# Mutating a minibinder against a Salinicola glycoside hydrolase

The target is a glycoside hydrolase from Salinicola.

Target sequence: MLLLLLAGCSTQKAIVTRDDGPAIDGNNLSIDRILVMSAAKDALGTPYRWGGTTPSGYDCSGLVQMAYGKIGISLPRTSNEQFHALDEIDVARPGDLLFFGSGSHATHVGIYMGDRRMIHAPGNGRTVSVSSLDVRYWRKHYLGAAAPAN

Starting binder: SYEARFRAMDDDEILDFLRELLADPEQRELFIRLAREYTGDDDFYEELASIGDLDSLVNTVYISFFVDEESDENAEEHFEKMVEIMDALAAQ

Predicted complex (target, then binder):
Amino acid sequence: MLLLLLAGCSTQKAIVTRDDGPAIDGNNLSIDRILVMSAAKDALGTPYRWGGTTPSGYDCSGLVQMAYGKIGISLPRTSNEQFHALDEIDVARPGDLLFFGSGSHATHVGIYMGDRRMIHAPGNGRTVSVSSLDVRYWRKHYLGAAAPAN
Amino acid sequence: SYEARFRAMDDDEILDFLRELLADPEQRELFIRLAREYTGDDDFYEELASIGDLDSLVNTVYISFFVDEESDENAEEHFEKMVEIMDALAAQ
Repeated sequence: MLLLLLAGCSTQKAIVTRDDGPAIDGNNLSIDRILVMSAAKDALGTPYRWGGTTPSGYDCSGLVQMAYGKIGISLPRTSNEQFHALDEIDVARPGDLLFFGSGSHATHVGIYMGDRRMIHAPGNGRTVSVSSLDVRYWRKHYLGAAAPAN
Repeated sequence: SYEARFRAMDDDEILDFLRELLADPEQRELFIRLAREYTGDDDFYEELASIGDLDSLVNTVYISFFVDEESDENAEEHFEKMVEIMDALAAQ
């Protein structure tokens, strides 16, 4: 009982990444990640649009839906639904999803692109862009990662 | 002015400031109205009005106005817009 009351208070999770991890196990896994990353890169500069899921504008989770849609993976509409629908992983690799928010509630999601960088749709008045994971805000609000693609 | 204030604050101080501001229903509504006026963005008003959870609202506002991005050449414009909104709110 007491431990549950403290669970949401204290711990910042480190963003652990690996860009040159184990040798490619199967070509489909490497190809799928390349396609997701390519779709995300093609979206750079697209306006942020709340509720957006098309090239005319994306929100953070709509960008993720578009990118993973290219490899036939259907993800839930919101970042919080995406966060809770997927198994958490300890080490993010390029193509993986990075979730941010408070406690267990995800309010933001991005696609890890390697080199400690993610592509995301940051917010109103902005465009799909690259952000460094070393920015203090992302480090402080990081909830975890997930790998929809193998 | 709010420019000097925000530039002297770290992320935690700005988030705490936004939480205090947006927790008050009158200040929240005034902020959202001024944000729409100064950005010309009706979608932003609808987005902010649809968020019921205070922490989610605070994070959304923070990301929109304060997070710097490597590829966002307009990051200073977003900060300056926030300063304009807050200076206008203080003049009410």

Every structure and outcome here is a computed prediction, untested by experiment.

## Round 1: glutamate 69 to aspartate

Consider glutamate 69 to aspartate, which is predicted to improve binding. The shorter loop residue keeps its hydrogen bonds to the target's His120 and Ser131, adds one to Ser129, and forms a salt bridge with Arg126. That snugger fit seems to outweigh contacts lost at binder Ser64 and His78. This variant becomes the template, the best design so far, on which later mutations are made.

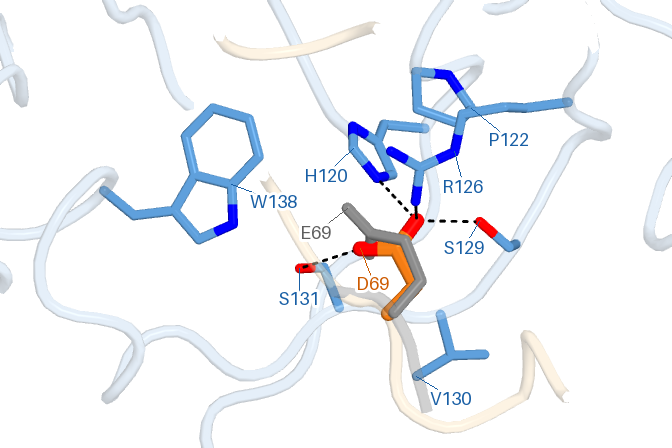
Glutamate 69 (gray) to aspartate (orange), with target residues including His120, Arg126, Ser129 and Ser131 in blue. Dashes in these pictures mark polar contacts in a single prediction; only those that persist from model to model count as bonds in the text.

## Round 2: aspartate 12 to tryptophan

In silico, aspartate 12 to tryptophan should sharply lower affinity. Asp12, on the binder's helix 2, forms salt bridges with the target's Arg136 and Lys140. A bulky, neutral ring cannot replace those, which may be why the variant cannot be placed reliably on the target.

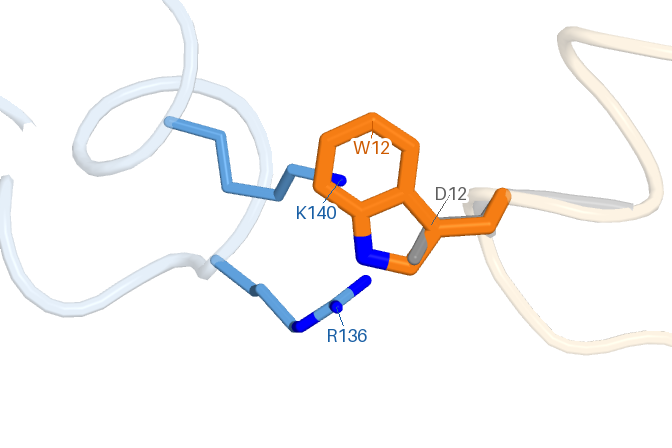
Aspartate 12 to tryptophan, overlaid on the template's pose beside target Arg136 and Lys140.

## Round 3: glutamate 47 to lysine

When you change glutamate 47 to lysine, predicted affinity falls steeply. On helix 4, Glu47 hydrogen-bonds to the target's Tyr48 and rests against both Tyr48 and Trp50. Lysine keeps only the Trp50 contact, while binder Glu46 and Ser50 lose theirs, suggesting that the charge reversal loosens this patch.

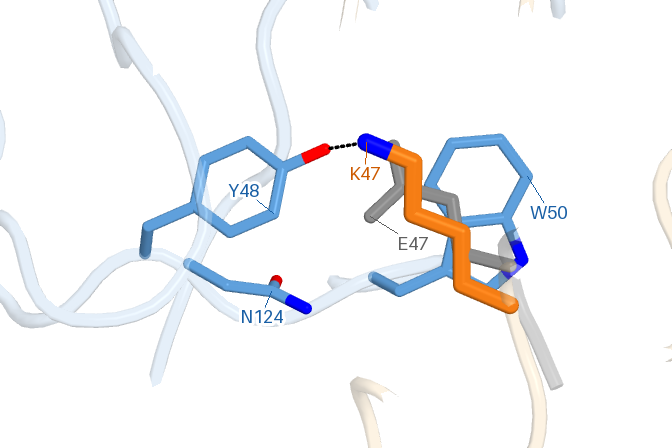
Glutamate 47 to lysine, near target Tyr48, Trp50 and Asn124.

## Round 4: aspartate 12 to tryptophan, glutamate 70 to threonine

In terms of modelled binding, aspartate 12 to tryptophan with glutamate 70 to threonine is far inferior to the template. The pair removes the acids that engage the target's Arg136 and Lys140 and, from loop position 70, Arg117. The pose is again uncertain. Trp12 was very damaging alone, so threonine's share is unknown.

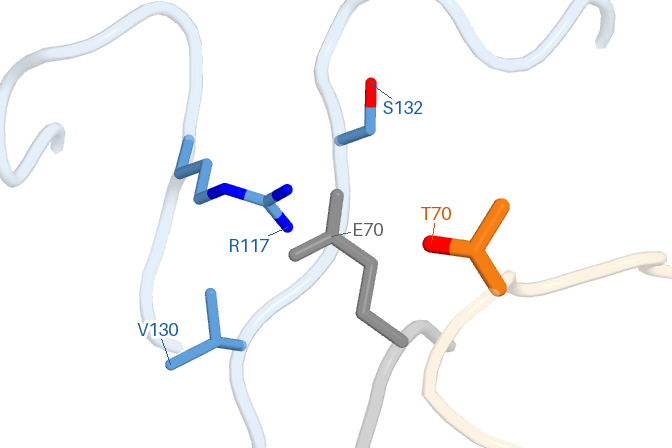
Glutamate 70 to threonine, near target Arg117, Val130 and Ser132.

## Round 5: threonine 39 to glutamine, valine 67 to phenylalanine

Mutate threonine 39 to glutamine and valine 67 to phenylalanine, and the binder is expected to bind less readily. Position 39, on helix 3, only grazes the target's Asn124 either way. In the loop, Val67 lies against the target's Tyr137 and Trp138, whereas phenylalanine leaves Tyr137 and leans on Arg126. The ring may be too large, though neither mutation is tested alone.

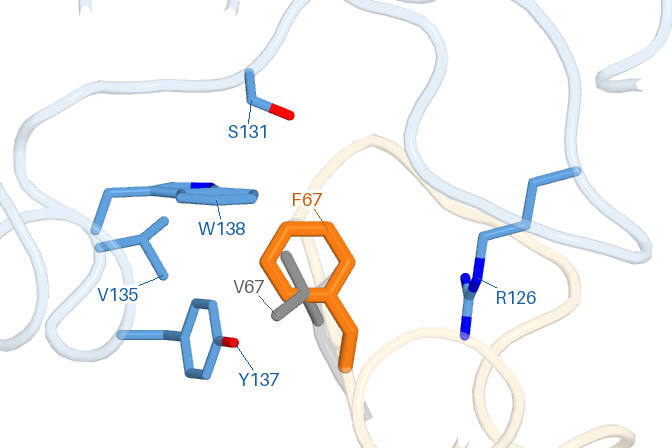
Valine 67 to phenylalanine, near target Arg126, Tyr137 and Trp138.

## Round 6: histidine 78 to glutamine

Consider histidine 78 to glutamine, which greatly improves predicted binding. On helix 6, histidine simply rests on the target's Arg126. Glutamine also touches Gly125 and hydrogen-bonds to the backbone of Asn124, while binder Ser64 and Asn74 gain hydrogen bonds to the same target loop. The flexible amide probably reaches backbone that the stiffer ring misses. Gln78 joins the template.

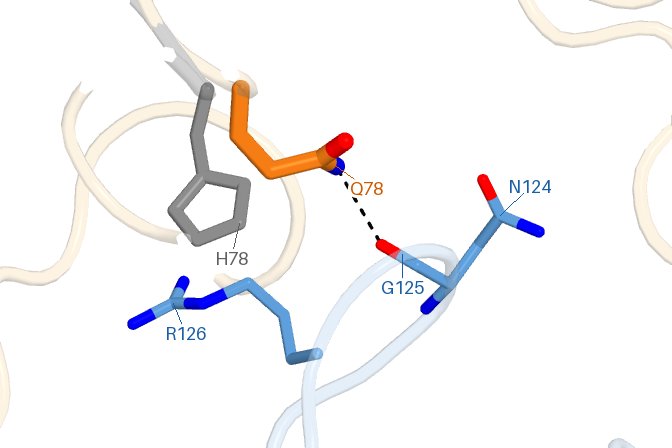
Histidine 78 to glutamine, beside target Asn124, Gly125 and Arg126.

## Round 7: glutamate 70 to tryptophan

In silico, glutamate 70 to tryptophan should lower affinity. Glu70 makes a salt bridge with the target's Arg117 and a backbone hydrogen bond with Val130. Tryptophan trades both for packing against Arg117 and Ser132, apparently a poor exchange on this polar surface.

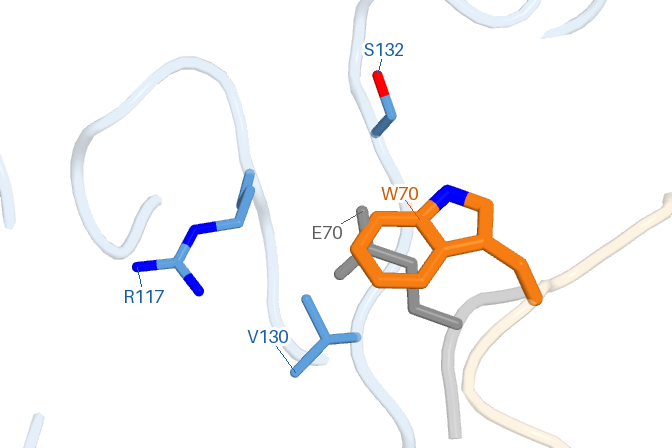
Glutamate 70 to tryptophan, beside target Arg117, Val130 and Ser132.

## Round 8: aspartate 41 to asparagine

When you change aspartate 41 to asparagine, computed affinity holds. Either loop residue hydrogen-bonds to the target's Asn124, so the charge looks dispensable. The template keeps Asp41.

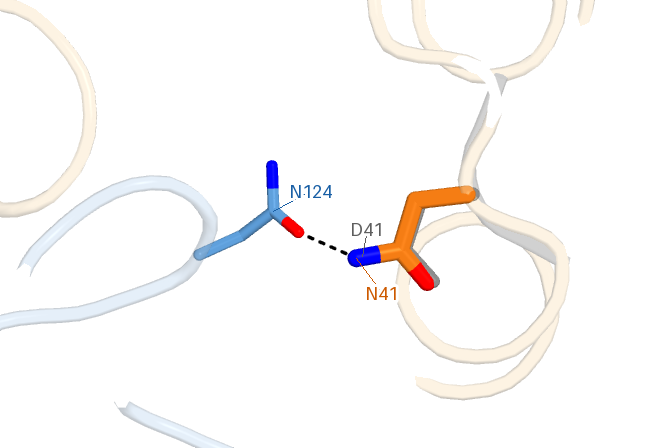
Aspartate 41 to asparagine, beside target Asn124.

## Round 9: phenylalanine 44 to isoleucine, valine 67 to leucine

For predicted binding, phenylalanine 44 to isoleucine with valine 67 to leucine is superior to the template. Position 44, on helix 4, still meets the target's Asn124. Position 67 keeps its backbone hydrogen bond to the target's Arg126 and its packing against Tyr137 and Trp138. These unchanged contacts do not explain the gain, and neither mutation can take sole credit. Both carry forward.

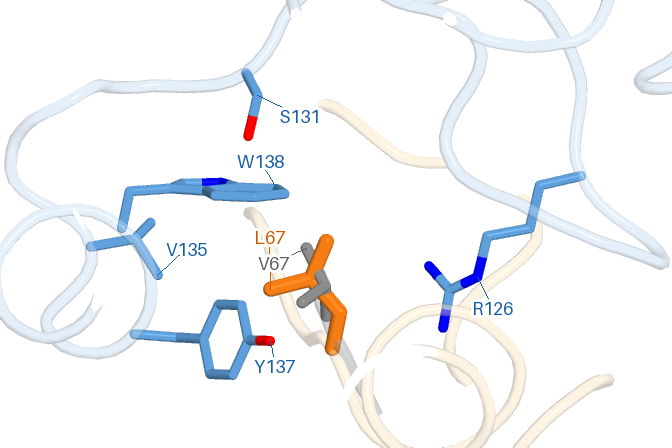
Valine 67 to leucine, near target Arg126, Tyr137 and Trp138.

## Round 10: aspartate 12 to lysine, glutamine 78 to asparagine

Switch aspartate 12 to lysine and glutamine 78 to asparagine, and the modelled binder attaches less readily. Asn78 retains glutamine's contacts, but Lys12 has no lasting partner. A positive charge replacing the salt bridges to the target's Arg136 and Lys140 is a plausible cause, although the shorter amide could also contribute.

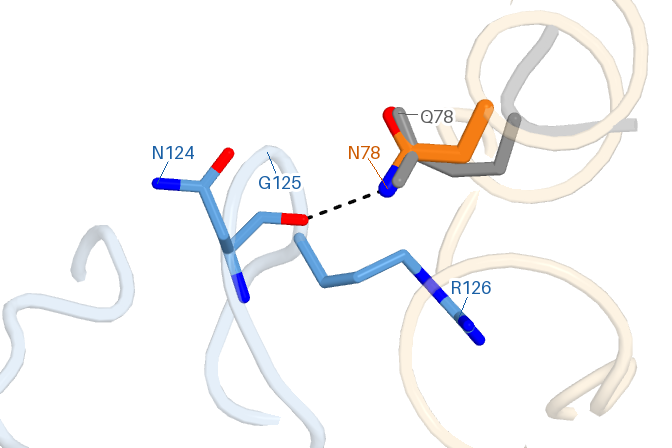
Glutamine 78 to asparagine, beside target Asn124, Gly125 and Arg126.

## Round 11: glutamate 47 to lysine, glutamine 78 to histidine

Consider glutamate 47 to lysine with glutamine 78 to histidine, which makes predicted binding much worse. Lys47 hydrogen-bonds to the target's Tyr48 this time but loses the packing against it. His78 bonds to the target's backbone at Gly125 instead of Asn124. Earlier single mutations favored Glu47 and Gln78, so both changes probably hurt.

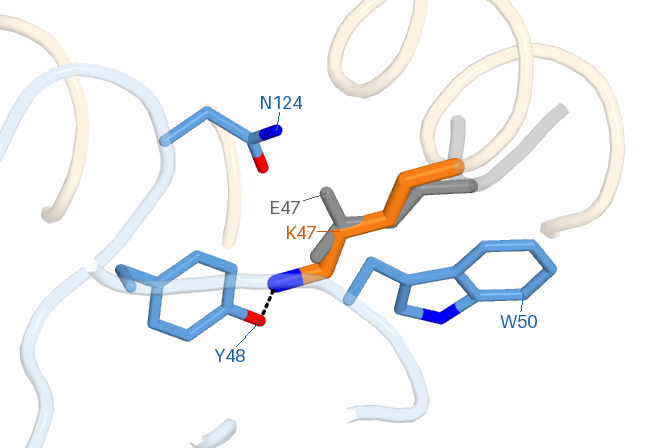
Glutamate 47 to lysine, with target Tyr48, Trp50 and Asn124.

## Round 12: glutamate 46 to arginine, glutamate 47 to glutamine

In silico, glutamate 46 to arginine with glutamate 47 to glutamine should reduce affinity. Both helix 4 positions still touch the target's Trp50, and Gln47 still hydrogen-bonds to its Tyr48 but no longer lies against it. The cost could reflect that lost packing or the removal of negative charge.

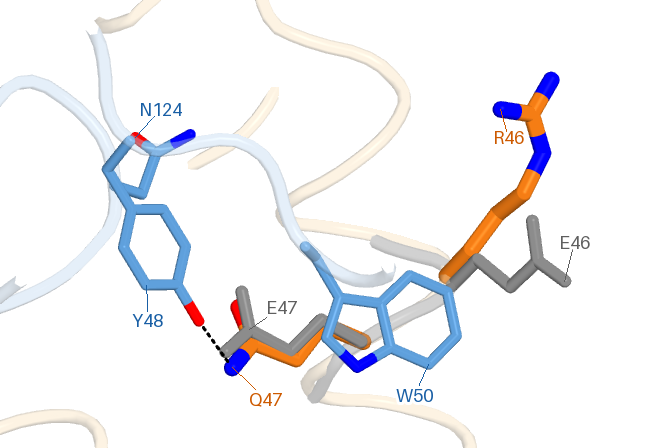
Glutamate 46 to arginine and glutamate 47 to glutamine, near target Tyr48 and Trp50.

## Round 13: leucine 67 to proline, glutamine 78 to alanine

When you change leucine 67 to proline and glutamine 78 to alanine, predicted affinity plunges. Proline, which lacks a backbone NH, loses the hydrogen bond to the target's Arg126 and the packing against Tyr137 and Trp138. Alanine gives up the bond to the target's Asn124 and scarcely reaches Arg126. Either loss could matter.

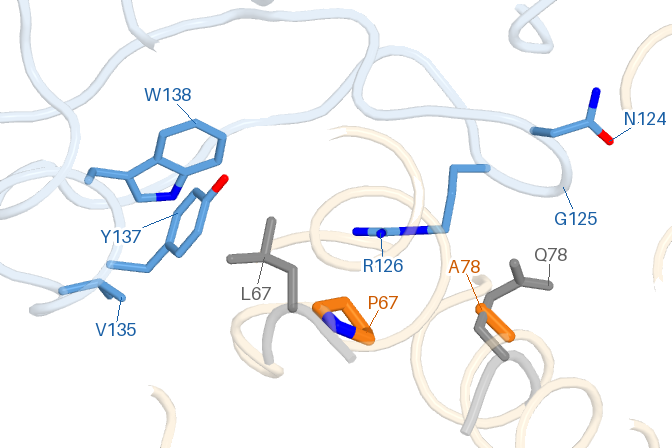
Leucine 67 to proline and glutamine 78 to alanine, near target Asn124, Arg126, Tyr137 and Trp138.

## Round 14: serine 64 to arginine

In terms of computed binding, serine 64 to arginine leaves the binder far behind the template. This helix 5 position keeps its hydrogen bonds to the target's Asn124 and Arg126, and now also presses against Asn124. However, binder Ile44, Glu47 and Leu67 lose their packing against target Asn124, Tyr48 and Tyr137, respectively. Arginine's bulk may push its neighbors out of place.

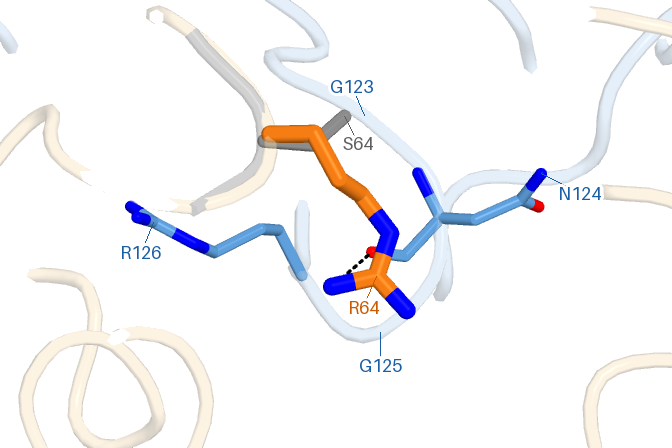
Serine 64 to arginine, beside target Gly123 through Arg126.

## Round 15: threonine 39 to leucine, leucine 67 to glutamate

Mutate threonine 39 to leucine and leucine 67 to glutamate, and weaker binding is expected. Position 39 remains peripheral. Glu67 gains a salt bridge with the target's Arg126 and hydrogen bonds to Ser131 and Trp138, but leaves Tyr137. Those polar bonds may not repay the cost of putting a charge on an aromatic patch, though Leu39 cannot be ruled out.

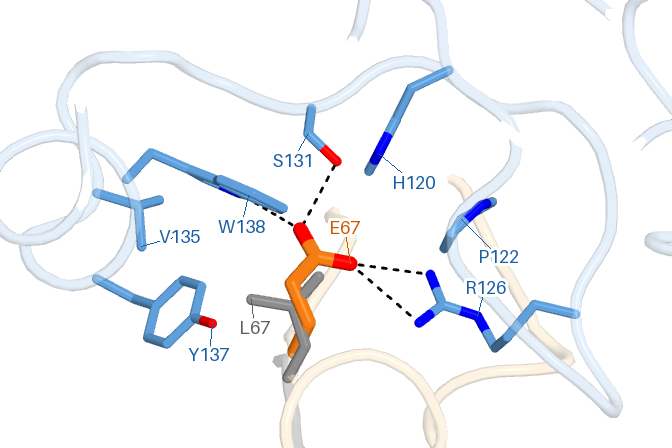
Leucine 67 to glutamate, near target Arg126, Ser131, Tyr137 and Trp138.

## Round 16: isoleucine 63 to valine

Consider isoleucine 63 to valine, which leaves predicted binding about the same. The smaller helix 5 residue loses touch with the target's His108 but keeps Pro122, Tyr137 and Trp138, which seems sufficient. The template retains Ile63.

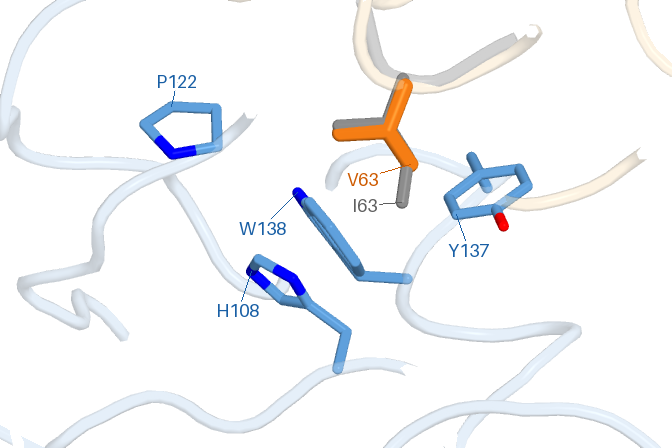
Isoleucine 63 to valine, among target His108, Pro122, Tyr137 and Trp138.

## Round 17: glutamate 47 to glutamine

In silico, glutamate 47 to glutamine should greatly lower affinity. The hydrogen bond to the target's Tyr48 and the contact with Trp50 survive, but packing against Tyr48 disappears, as in every replacement tried here. Glutamine is nearly the same shape, so the negative charge probably matters, even without a salt bridge.

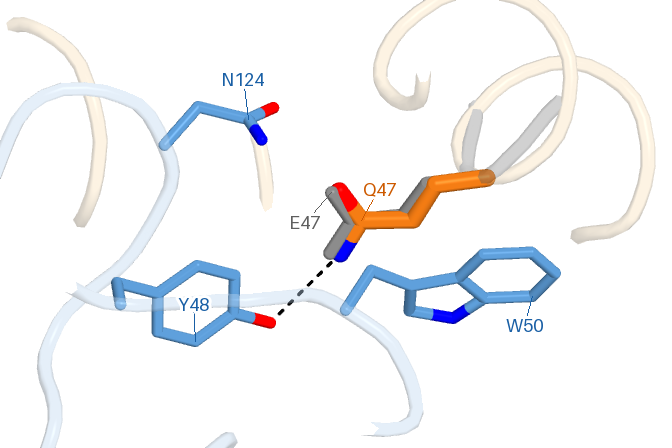
Glutamate 47 to glutamine, near target Tyr48, Trp50 and Asn124.

## Round 18: glutamate 46 to arginine

When you change glutamate 46 to arginine, modelled affinity holds steady. Either side chain rests on the target's Trp50, and the template keeps Glu46. This points to Gln47 as the liability in round 12, though the contacts do not explain why that pair suffers less than Gln47 alone.

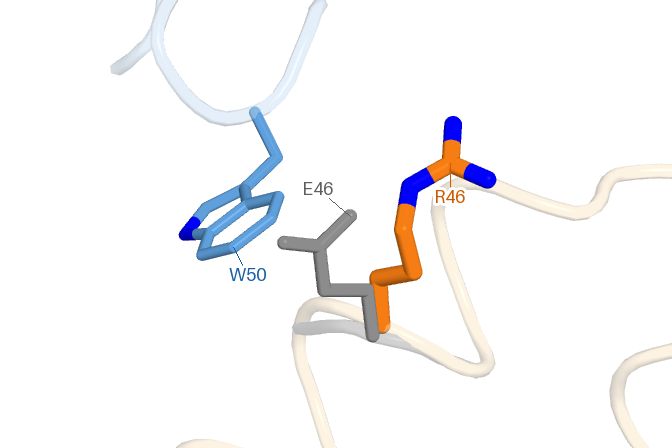
Glutamate 46 to arginine, beside target Trp50.

## The final design

The best design comes from round 9 and is predicted to bind far better than the start. It combines phenylalanine 44 to isoleucine, valine 67 to leucine, glutamate 69 to aspartate and histidine 78 to glutamine.

Final binder: SYEARFRAMDDDEILDFLRELLADPEQRELFIRLAREYTGDDDIYEELASIGDLDSLVNTVYISFFLDDESDENAEEQFEKMVEIMDALAAQ

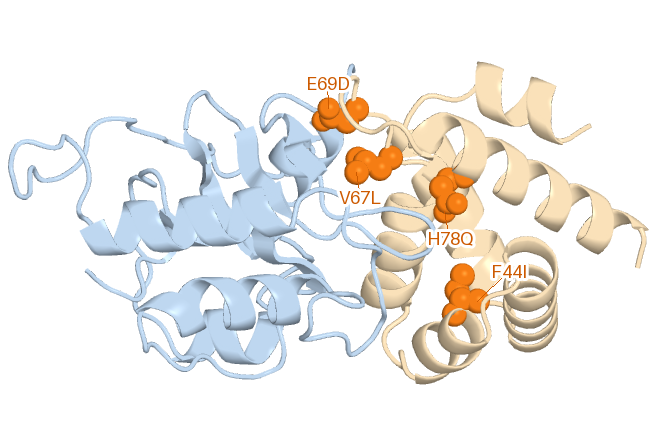
The final complex, with the target pale blue, the binder pale orange and the mutated side chains as orange spheres.

## What this target wants

The predictions favor well-placed acids on the binder: Asp12 facing the target's Arg136 and Lys140, Glu47 against its Tyr48 and Trp50, and the short Asp69 by its Ser131. Along the target's loop from Asn124 to Arg126, they favor glutamine at binder position 78 and a small serine at 64. The target's Tyr137 and Trp138 appear to suit medium aliphatic side chains: isoleucine or valine at 63, and leucine at 67, tested together with isoleucine at 44. Charge seems less important at binder positions 41 and 46.

The predictions argue against tryptophan at 12 or 70, lysine or glutamine at 47, and arginine at 64. Lysine at 12, alanine or asparagine at 78, and phenylalanine, proline or glutamate at 67 also look risky, though each appears only alongside another mutation.